# Reading a minibinder interface, substitution by substitution

The target is a secretion system C-terminal sorting domain-containing protein from Flavobacteriaceae, or possibly one domain of it: MKKNYFYTLILLFIFSISIQAQDSRVVVNKSQDPVIEGLSVYPNPNNTGKVFITSKSNLEKKVEIFDVLGKKVVDVTLYTKELNISNLNPGVYIIKVKEGEASATRKLIIN

The starting design is a 70-residue minibinder: NPLPENLELISLDIVINEEERLLLIRILIRARAENGQLYTIFYGFLFEIDRDGDGVTVSFVAQAREEEAQ

Structure prediction before any mutation:
């Protein structure tokens, strides 16, 4: 009866695929920052070309928006609640907001 | 190598955002056309992760693809 050579071959195959990648990373984002109380990002889904970002503190916010490829498409400091996104194509985006020491991440859907 | 001769895997990024239960997979491939022109192909796949008792459900949300000639 054969030993566990089957598992060894499978592991070697998986290892060979990993070696072909010149750069491989696994990142687990676990925020240590406080939450932004009362954070609202609307309308979401968005078909207006304008998104409103509000919070209980209503302080200035650093706002970054990334596409699914990880490309940063918005990088602004927002002093009011209104953010123009009319130049963004329809799709799904990741929005990151920082207010003081607090931060948040949201899925943004543009129709 | 298990990949086709005209394709090369450059990078594989797996990003997990626990707070939003999001999984992002990004893949960077280099491809060579017949005329020798090199292309970089970017893939992005976004999934939602839902834990329900002993199970994990992964749901597709969105994908994107982009090409860039070198």
């Amino acid at each position: 009866m054969k030993k566990n050579y089957f598992y060894t071959l499978i592991l070697l195959f998986i290892f060979s695929i990993s070696i072909q990648a010149q750069d491989s990373r696994v990142v687990v984002n676990k925020s240590q920052d406080p939450v932004i109380e009362g954070l609202s990002v609307y309308p979401n889904p968005n078909n207006t070309g304008k998104v409103f970002i509000t919070s209980k503190s209503n302080l200035e916010k650093k706002v970054e928006i990334f596409d699914v490829l990880g490309k940063k498409v918005v990088d602004v400091t927002l002093y009011t609640k209104e953010l123009n996104i009319s130049n963004l194509n329809p799709g799904v985006y990741i929005i990151k907001v920082k207010e003081g020491e607090a931060s948040a991440t949201r899925k943004l859907i543009i129709n | 190598n298990p990949l086709p001769e005209n394709l090369e895997l450059i990078s594989l990024d797996i990003v997990i955002n626990e707070e939003e239960r999001l999984l992002l997979i990004r893949i960077l491939i280099r491809a060579r056309a017949e005329n020798g022109q090199l292309y970089t192909i970017f893939y992005g796949f976004l999934f939602e992760i839902d834990r329900d008792g002993d199970g994990v459900t992964v749901s597709f949300v969105a994908q994107a693809r982009e090409e860039e000639a070198q």

The binder's first strand pairs, backbone to backbone, with target residues Gln22 through Asn29. Its other three strands cover a hydrophobic patch formed by target Val68, Leu69, Val92 and Ile94. Positive charges border the site, including target Arg25, Lys30, Lys71, Arg106 and Lys107.

Every structure and outcome here is computed, and none is measured. Each trial starts from the best design so far, and residues belong to the binder unless marked as the target's.

## Strands 3 and 4

Problem: Should Phe42 to Arg be considered a gain-of-binding variant in the prediction?

Solution: Yes, it gains predicted binding and is carried forward. Both side chains, on strand 3, only graze target Leu69, and Glu18 loses its backbone hydrogen bond to target Asn29. These contacts do not explain the gain, though a position with so little burial against the target may suit a polar residue.

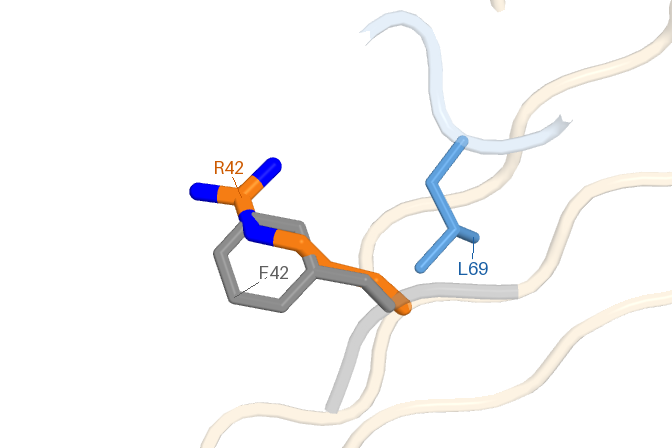
Phe42 to Arg beside target Leu69, with the old side chain gray, the new one orange and target residues blue. In every panel, a dashed line is a polar contact in that particular model; the description keeps to bonds found in a majority of the models.

Problem: How is the modelled favourability of binding affected by Val58 to Ile?

Solution: It is essentially unaffected, so Val58 stays. Neither residue makes lasting contact from this spot on strand 4, so the extra carbon probably has little to work with.

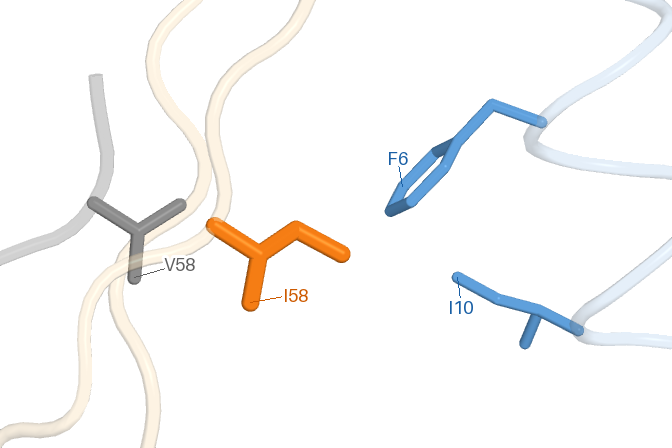
Val58 to Ile, with target Phe6 and Ile10.

## The paired strand and the hydrophobic patch

Problem: Is it correct to say that Asp13 to Thr outperforms the best design so far in predicted binding?

Solution: Incorrect; performance is on par, and Asp13 stays. On strand 1, aspartate lies against target Arg25 and forms a salt bridge with it. Threonine keeps only the packing, which suggests that the charge is dispensable while contact remains.

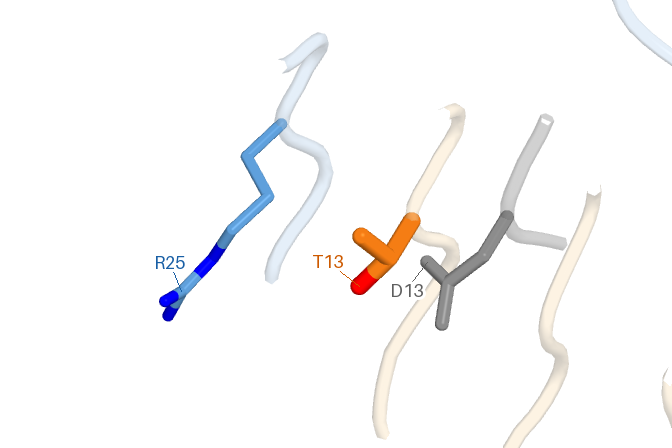
Asp13 to Thr, with target Arg25.

Problem: Does Val61 to Tyr count as a predicted gain of binding?

Solution: No, it loses predicted binding, and Val61 stays. This strand 4 valine rests on target Val92, whereas tyrosine lies against target Lys107. Elsewhere, Glu18 gains a salt bridge to target Lys30. The large ring may fit this edge of the patch less well than a compact side chain.

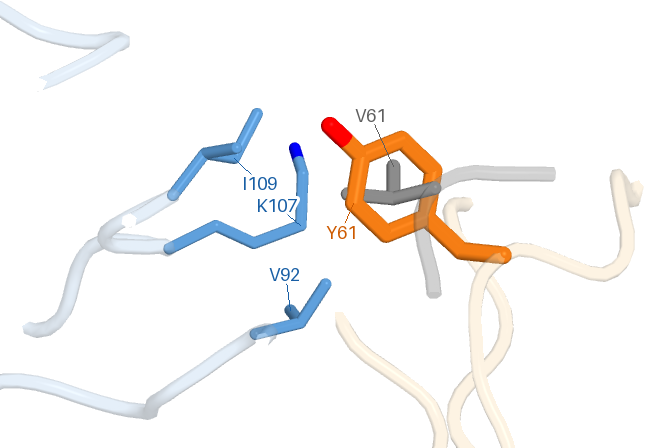
Val61 to Tyr, with target Val92, Lys107 and Ile109.

Problem: How do Ile10 to Leu, Glu18 to Ile and Leu24 to Ile together affect the computed favourability of binding?

Solution: It goes up, and all three are carried forward. On strand 1, position 10 keeps its backbone hydrogen bond to target Asp23 but loses that to target Gln22. Ile18 touches target Val28, as glutamate does, and restores backbone pairing with target Asn29. On strand 2, position 24 moves from target Val68 to target Ile94, while Arg26 gains a hydrogen bond to the backbone of target Leu69. Isoleucine favours strands and may steady the sheet, but no single substitution can take the credit.

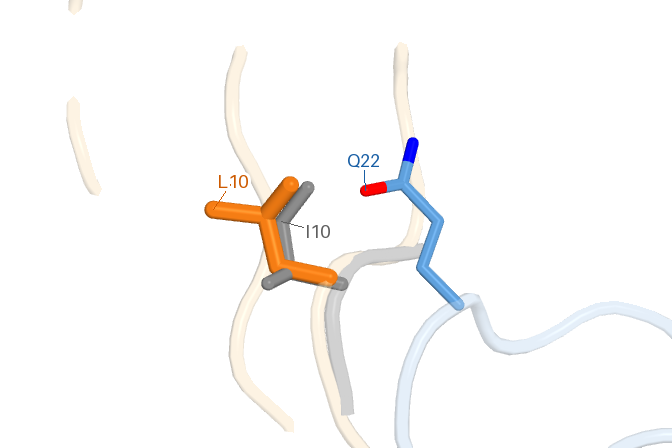
Ile10 to Leu near target Gln22, with the old binder superimposed on the new pose.

Problem: Is it correct that combining Leu12 to His, Glu48 to Phe and Ala62 to Ile beats the best design so far in modelled binding?

Solution: Incorrect; it underperforms by a wide margin and is set aside. Leu12 sits against target Ser18 and pairs with the backbone of target Asp23 and Arg25, whereas histidine only touches target Ser24. On strand 3, Phe48 reduces a salt bridge with target Lys107 to simple packing. On strand 4, Ile62 loses alanine's contact with target Val92.

The binder shifts, and residues 8 to 10 lose hydrogen bonds to the target, although new contacts include a salt bridge from Asp50 to target Lys107. Disrupted pairing is a plausible cause, but the substitutions cannot be judged separately.

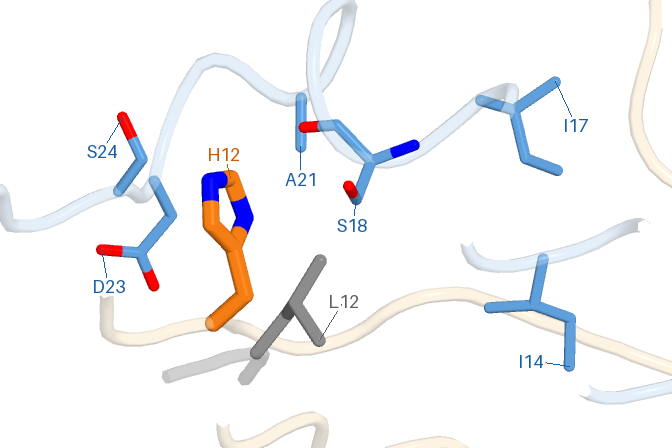
Leu12 to His, with target Ile14, Ile17, Ser18, Ala21, Asp23 and Ser24.

## The margins of the interface

Problem: Should Arg42 to Asp, Val56 to Trp and Val58 to Ile together be considered a predicted gain-of-binding variant?

Solution: No, predicted binding falls sharply, and none is kept. Asp42 presses against target Leu69, which arginine only brushes. Position 56 on strand 4 has no stable target contact either way, and Ile58 adds a faint touch of target Leu11 to that of target Tyr7. Leu46 replaces Ile24 against target Ile94, and Arg26 loses a hydrogen bond to the backbone of target Val68. A carboxylate against leucine could be costly, as could the bulky tryptophan.

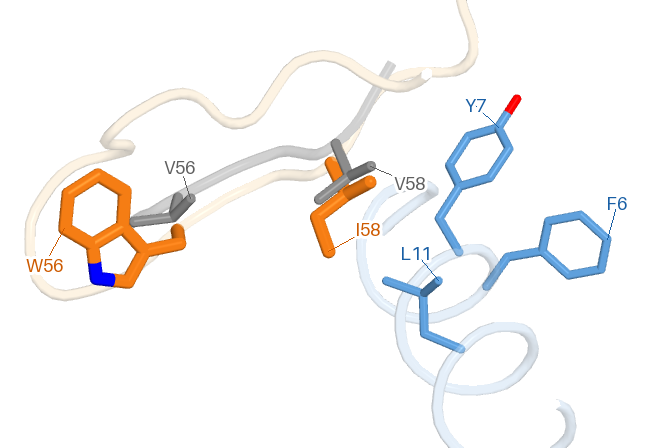
Val58 to Ile and Val56 to Trp, with target Phe6, Tyr7 and Leu11.

Problem: On this background, how does Val58 to Ile alone affect the expected favourability of binding?

Solution: It is again about unchanged, and Val58 stays. Valine skims target Tyr7, while isoleucine holds no lasting contact. The previous loss therefore probably involves Asp42, Trp56 or the combination.

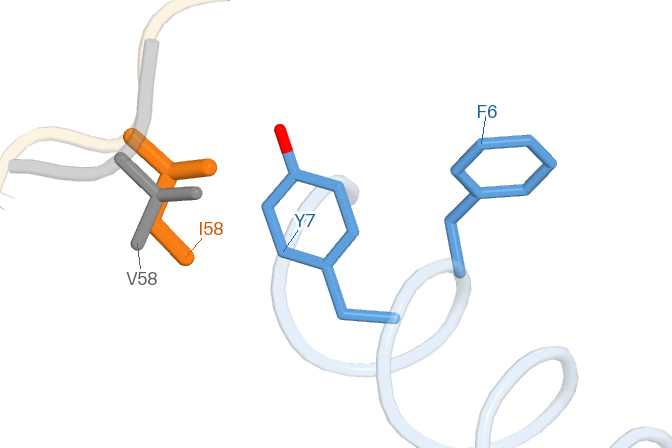
Val58 to Ile, with target Phe6 and Tyr7.

Problem: Is it correct to expect Ser11 to Ala to bind better than the best design so far?

Solution: Incorrect; predicted performance is level, and Ser11 stays. Both residues lie against target Asp23, so the hydroxyl seems unnecessary at this strand 1 position. Elsewhere, Asp13 gains packing with target Arg25, and Glu66 leaves target Leu69.

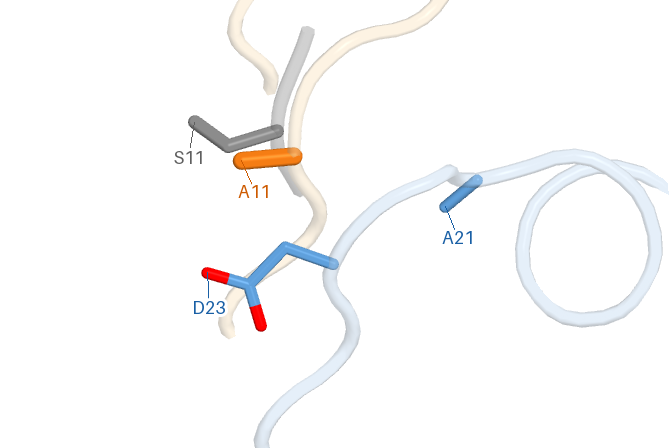
Ser11 to Ala, with target Ala21 and Asp23.

Problem: Is Pro2 to Ser a gain-of-binding variant in the model?

Solution: No, the predicted effect is neutral, and Pro2 stays. In the N-terminal loop, proline scarcely reaches target Gln20 and serine has no steady partner, so little appears to be at stake.

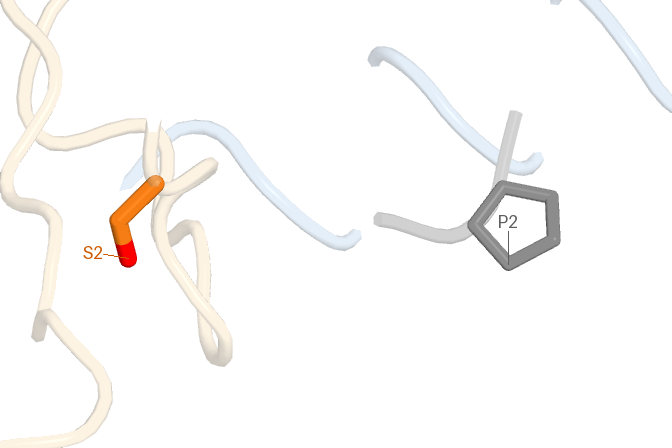
Pro2 to Ser, with the old binder superimposed on the new pose and no target residue near enough to draw.

## Strand 1, its loop and the charged border

Problem: What happens to the computed favourability of binding with Ile18 to Arg, Val61 to Lys and Glu66 to Lys?

Solution: It goes down steeply, and none is kept. Arg18 gives up contact with target Val28 and pairing with target Asn29, and sits near target Lys30. Lys61 loses target Val92. On strand 4, Lys66 leaves target Leu69 and replaces a salt bridge to target Lys71 with a meeting of like charges. Ala64 also loses target Val68. Repulsion and lost packing probably both contribute, in unknown shares.

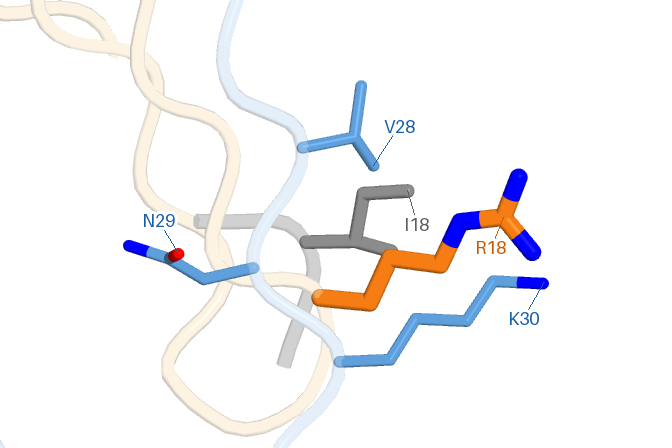
Ile18 to Arg, with target Val28, Asn29 and Lys30.

Problem: Is it correct to say that Glu19 to Ser outperforms the best design so far in predicted binding?

Solution: Correct; it does so by a wide margin and is carried forward. In the loop after strand 1, glutamate rests on target Lys30 and hydrogen-bonds to the backbone of target Ser31. Serine only brushes target Ser31 and Thr105, but now look at its neighbours. Asn17 gains a hydrogen bond to target Asn29, and Ile18 gains backbone pairing with target Ser31.

There are apparent costs: Ile18 leaves target Val28, Glu20 loses target Thr105 and its salt bridge to target Arg106, and Arg21 approaches that same positive charge. The smaller residue may let the pairing extend, outweighing these losses.

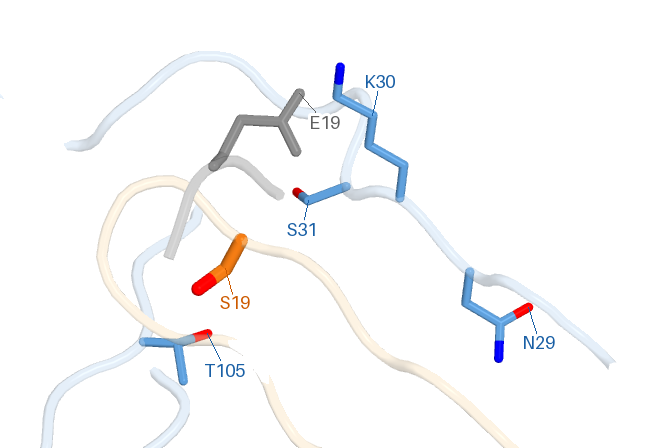
Glu19 to Ser, with target Asn29, Lys30, Ser31 and Thr105.

Problem: Should Asp13 to Met be counted as a predicted gain of binding?

Solution: No, it loses predicted binding, and Asp13 stays. The salt bridge to target Arg25 gives way to glancing contact with target Arg25 and Val27, while Ala62 and Ala64 lose their hold on the patch. Since threonine is tolerated on an earlier background, the trouble may be losing close contact with target Arg25 rather than charge alone.

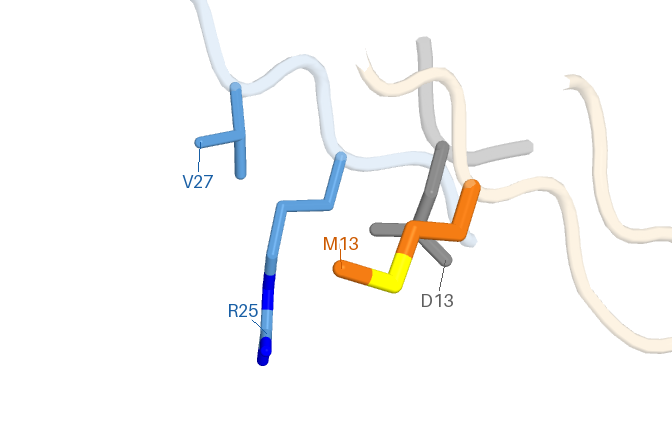
Asp13 to Met, with target Arg25 and Val27.

## The target's Leu69 loop and the end of the paired strand

Problem: How is the modelled favourability of binding affected by Arg26 to Leu?

Solution: It goes down, and Arg26 stays. From strand 2, both side chains cover target Leu69 and Gly70, but only arginine can hydrogen-bond to the backbone of target Asp67 and Val68. Leu22, Ala62 and Ala64 also lose patch contacts, although Leu46 gains target Lys107 and Val56 reaches target Met1 and Lys3. Arginine probably anchors this loop in a way that packing alone cannot.

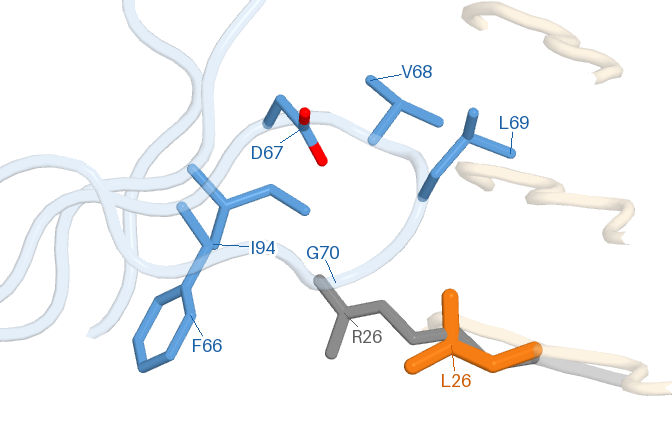
Arg26 to Leu, with target Phe66, Asp67, Val68, Leu69, Gly70 and Ile94.

Problem: Is it correct that Ile18 to Leu surpasses the best design so far in computed binding?

Solution: Incorrect; performance is on par, and Ile18 stays. Both residues pair with the backbone of target Asn29 and Ser31 and lie against target Lys30, so the branching of the side chain seems unimportant here.

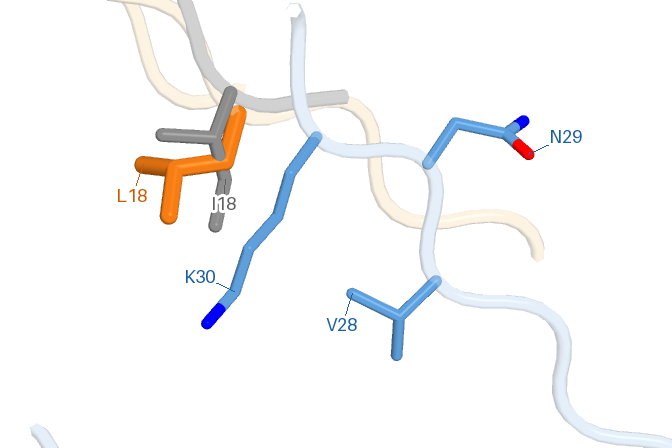
Ile18 to Leu, with target Val28, Asn29 and Lys30.

Problem: Should Ala64 to Trp be considered a predicted gain-of-binding variant?

Solution: No, it shows a large loss of predicted binding, and Ala64 stays. Both residues meet target Val68 and Leu69 from strand 4. With tryptophan, however, Arg26 loses its hydrogen bond to target Asp67 and Leu46 leaves target Ile94. Glu20 regains its salt bridge to target Arg106 and Val56 touches target Lys3, apparently without compensating. The ring may wedge apart a closely fitting surface.

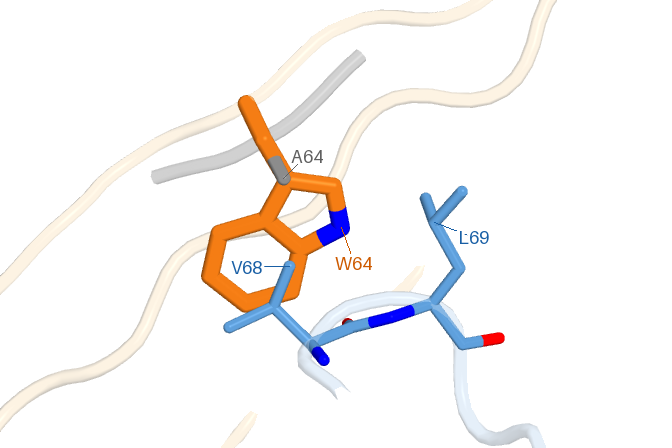
Ala64 to Trp, with target Val68 and Leu69.

## The whole interface

The best design overall carries Ile10 to Leu, Glu18 to Ile, Glu19 to Ser, Leu24 to Ile and Phe42 to Arg: NPLPENLELLSLDIVINISERLLIIRILIRARAENGQLYTIRYGFLFEIDRDGDGVTVSFVAQAREEEAQ

Its predicted binding is far better than that of the starting design, and its interface is modelled with confidence.

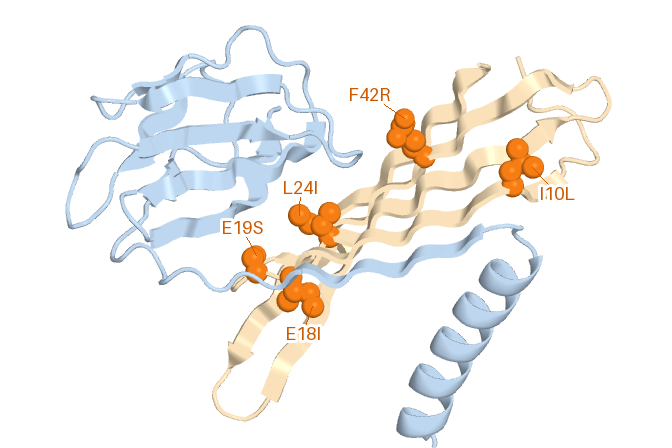
The whole final complex, with the target pale blue, the binder pale orange and side chains that differ from the start as orange spheres.

The predictions favour long backbone pairing, from binder positions 10, 12, 14, 16 and 18 to target Gln22 through Ser31. Aliphatic side chains occupy these positions, with Ile or Leu serving at 18, and Ser is strongly preferred to Glu at 19. Position 13 accepts Asp or Thr against target Arg25, but fares worse with Met.

Over the patch, the favoured design uses Arg26 to grip the target backbone, Leu22, Ile24 and Leu46 to cover target Ile94, and compact residues at 61, 62 and 64. Glu48 pairs with target Lys107, and Arg is preferred to Phe at 42, for unclear reasons. Positions 2, 11 and 58 tolerate the modest changes tried.

The predictions argue against large rings at 61 and especially 64, and against removing the hydrogen bonds of Arg26. Less certainly, because the evidence comes from combined substitutions, they disfavour His at 12, Asp at 42, and positive charges facing target Lys30 and Lys71.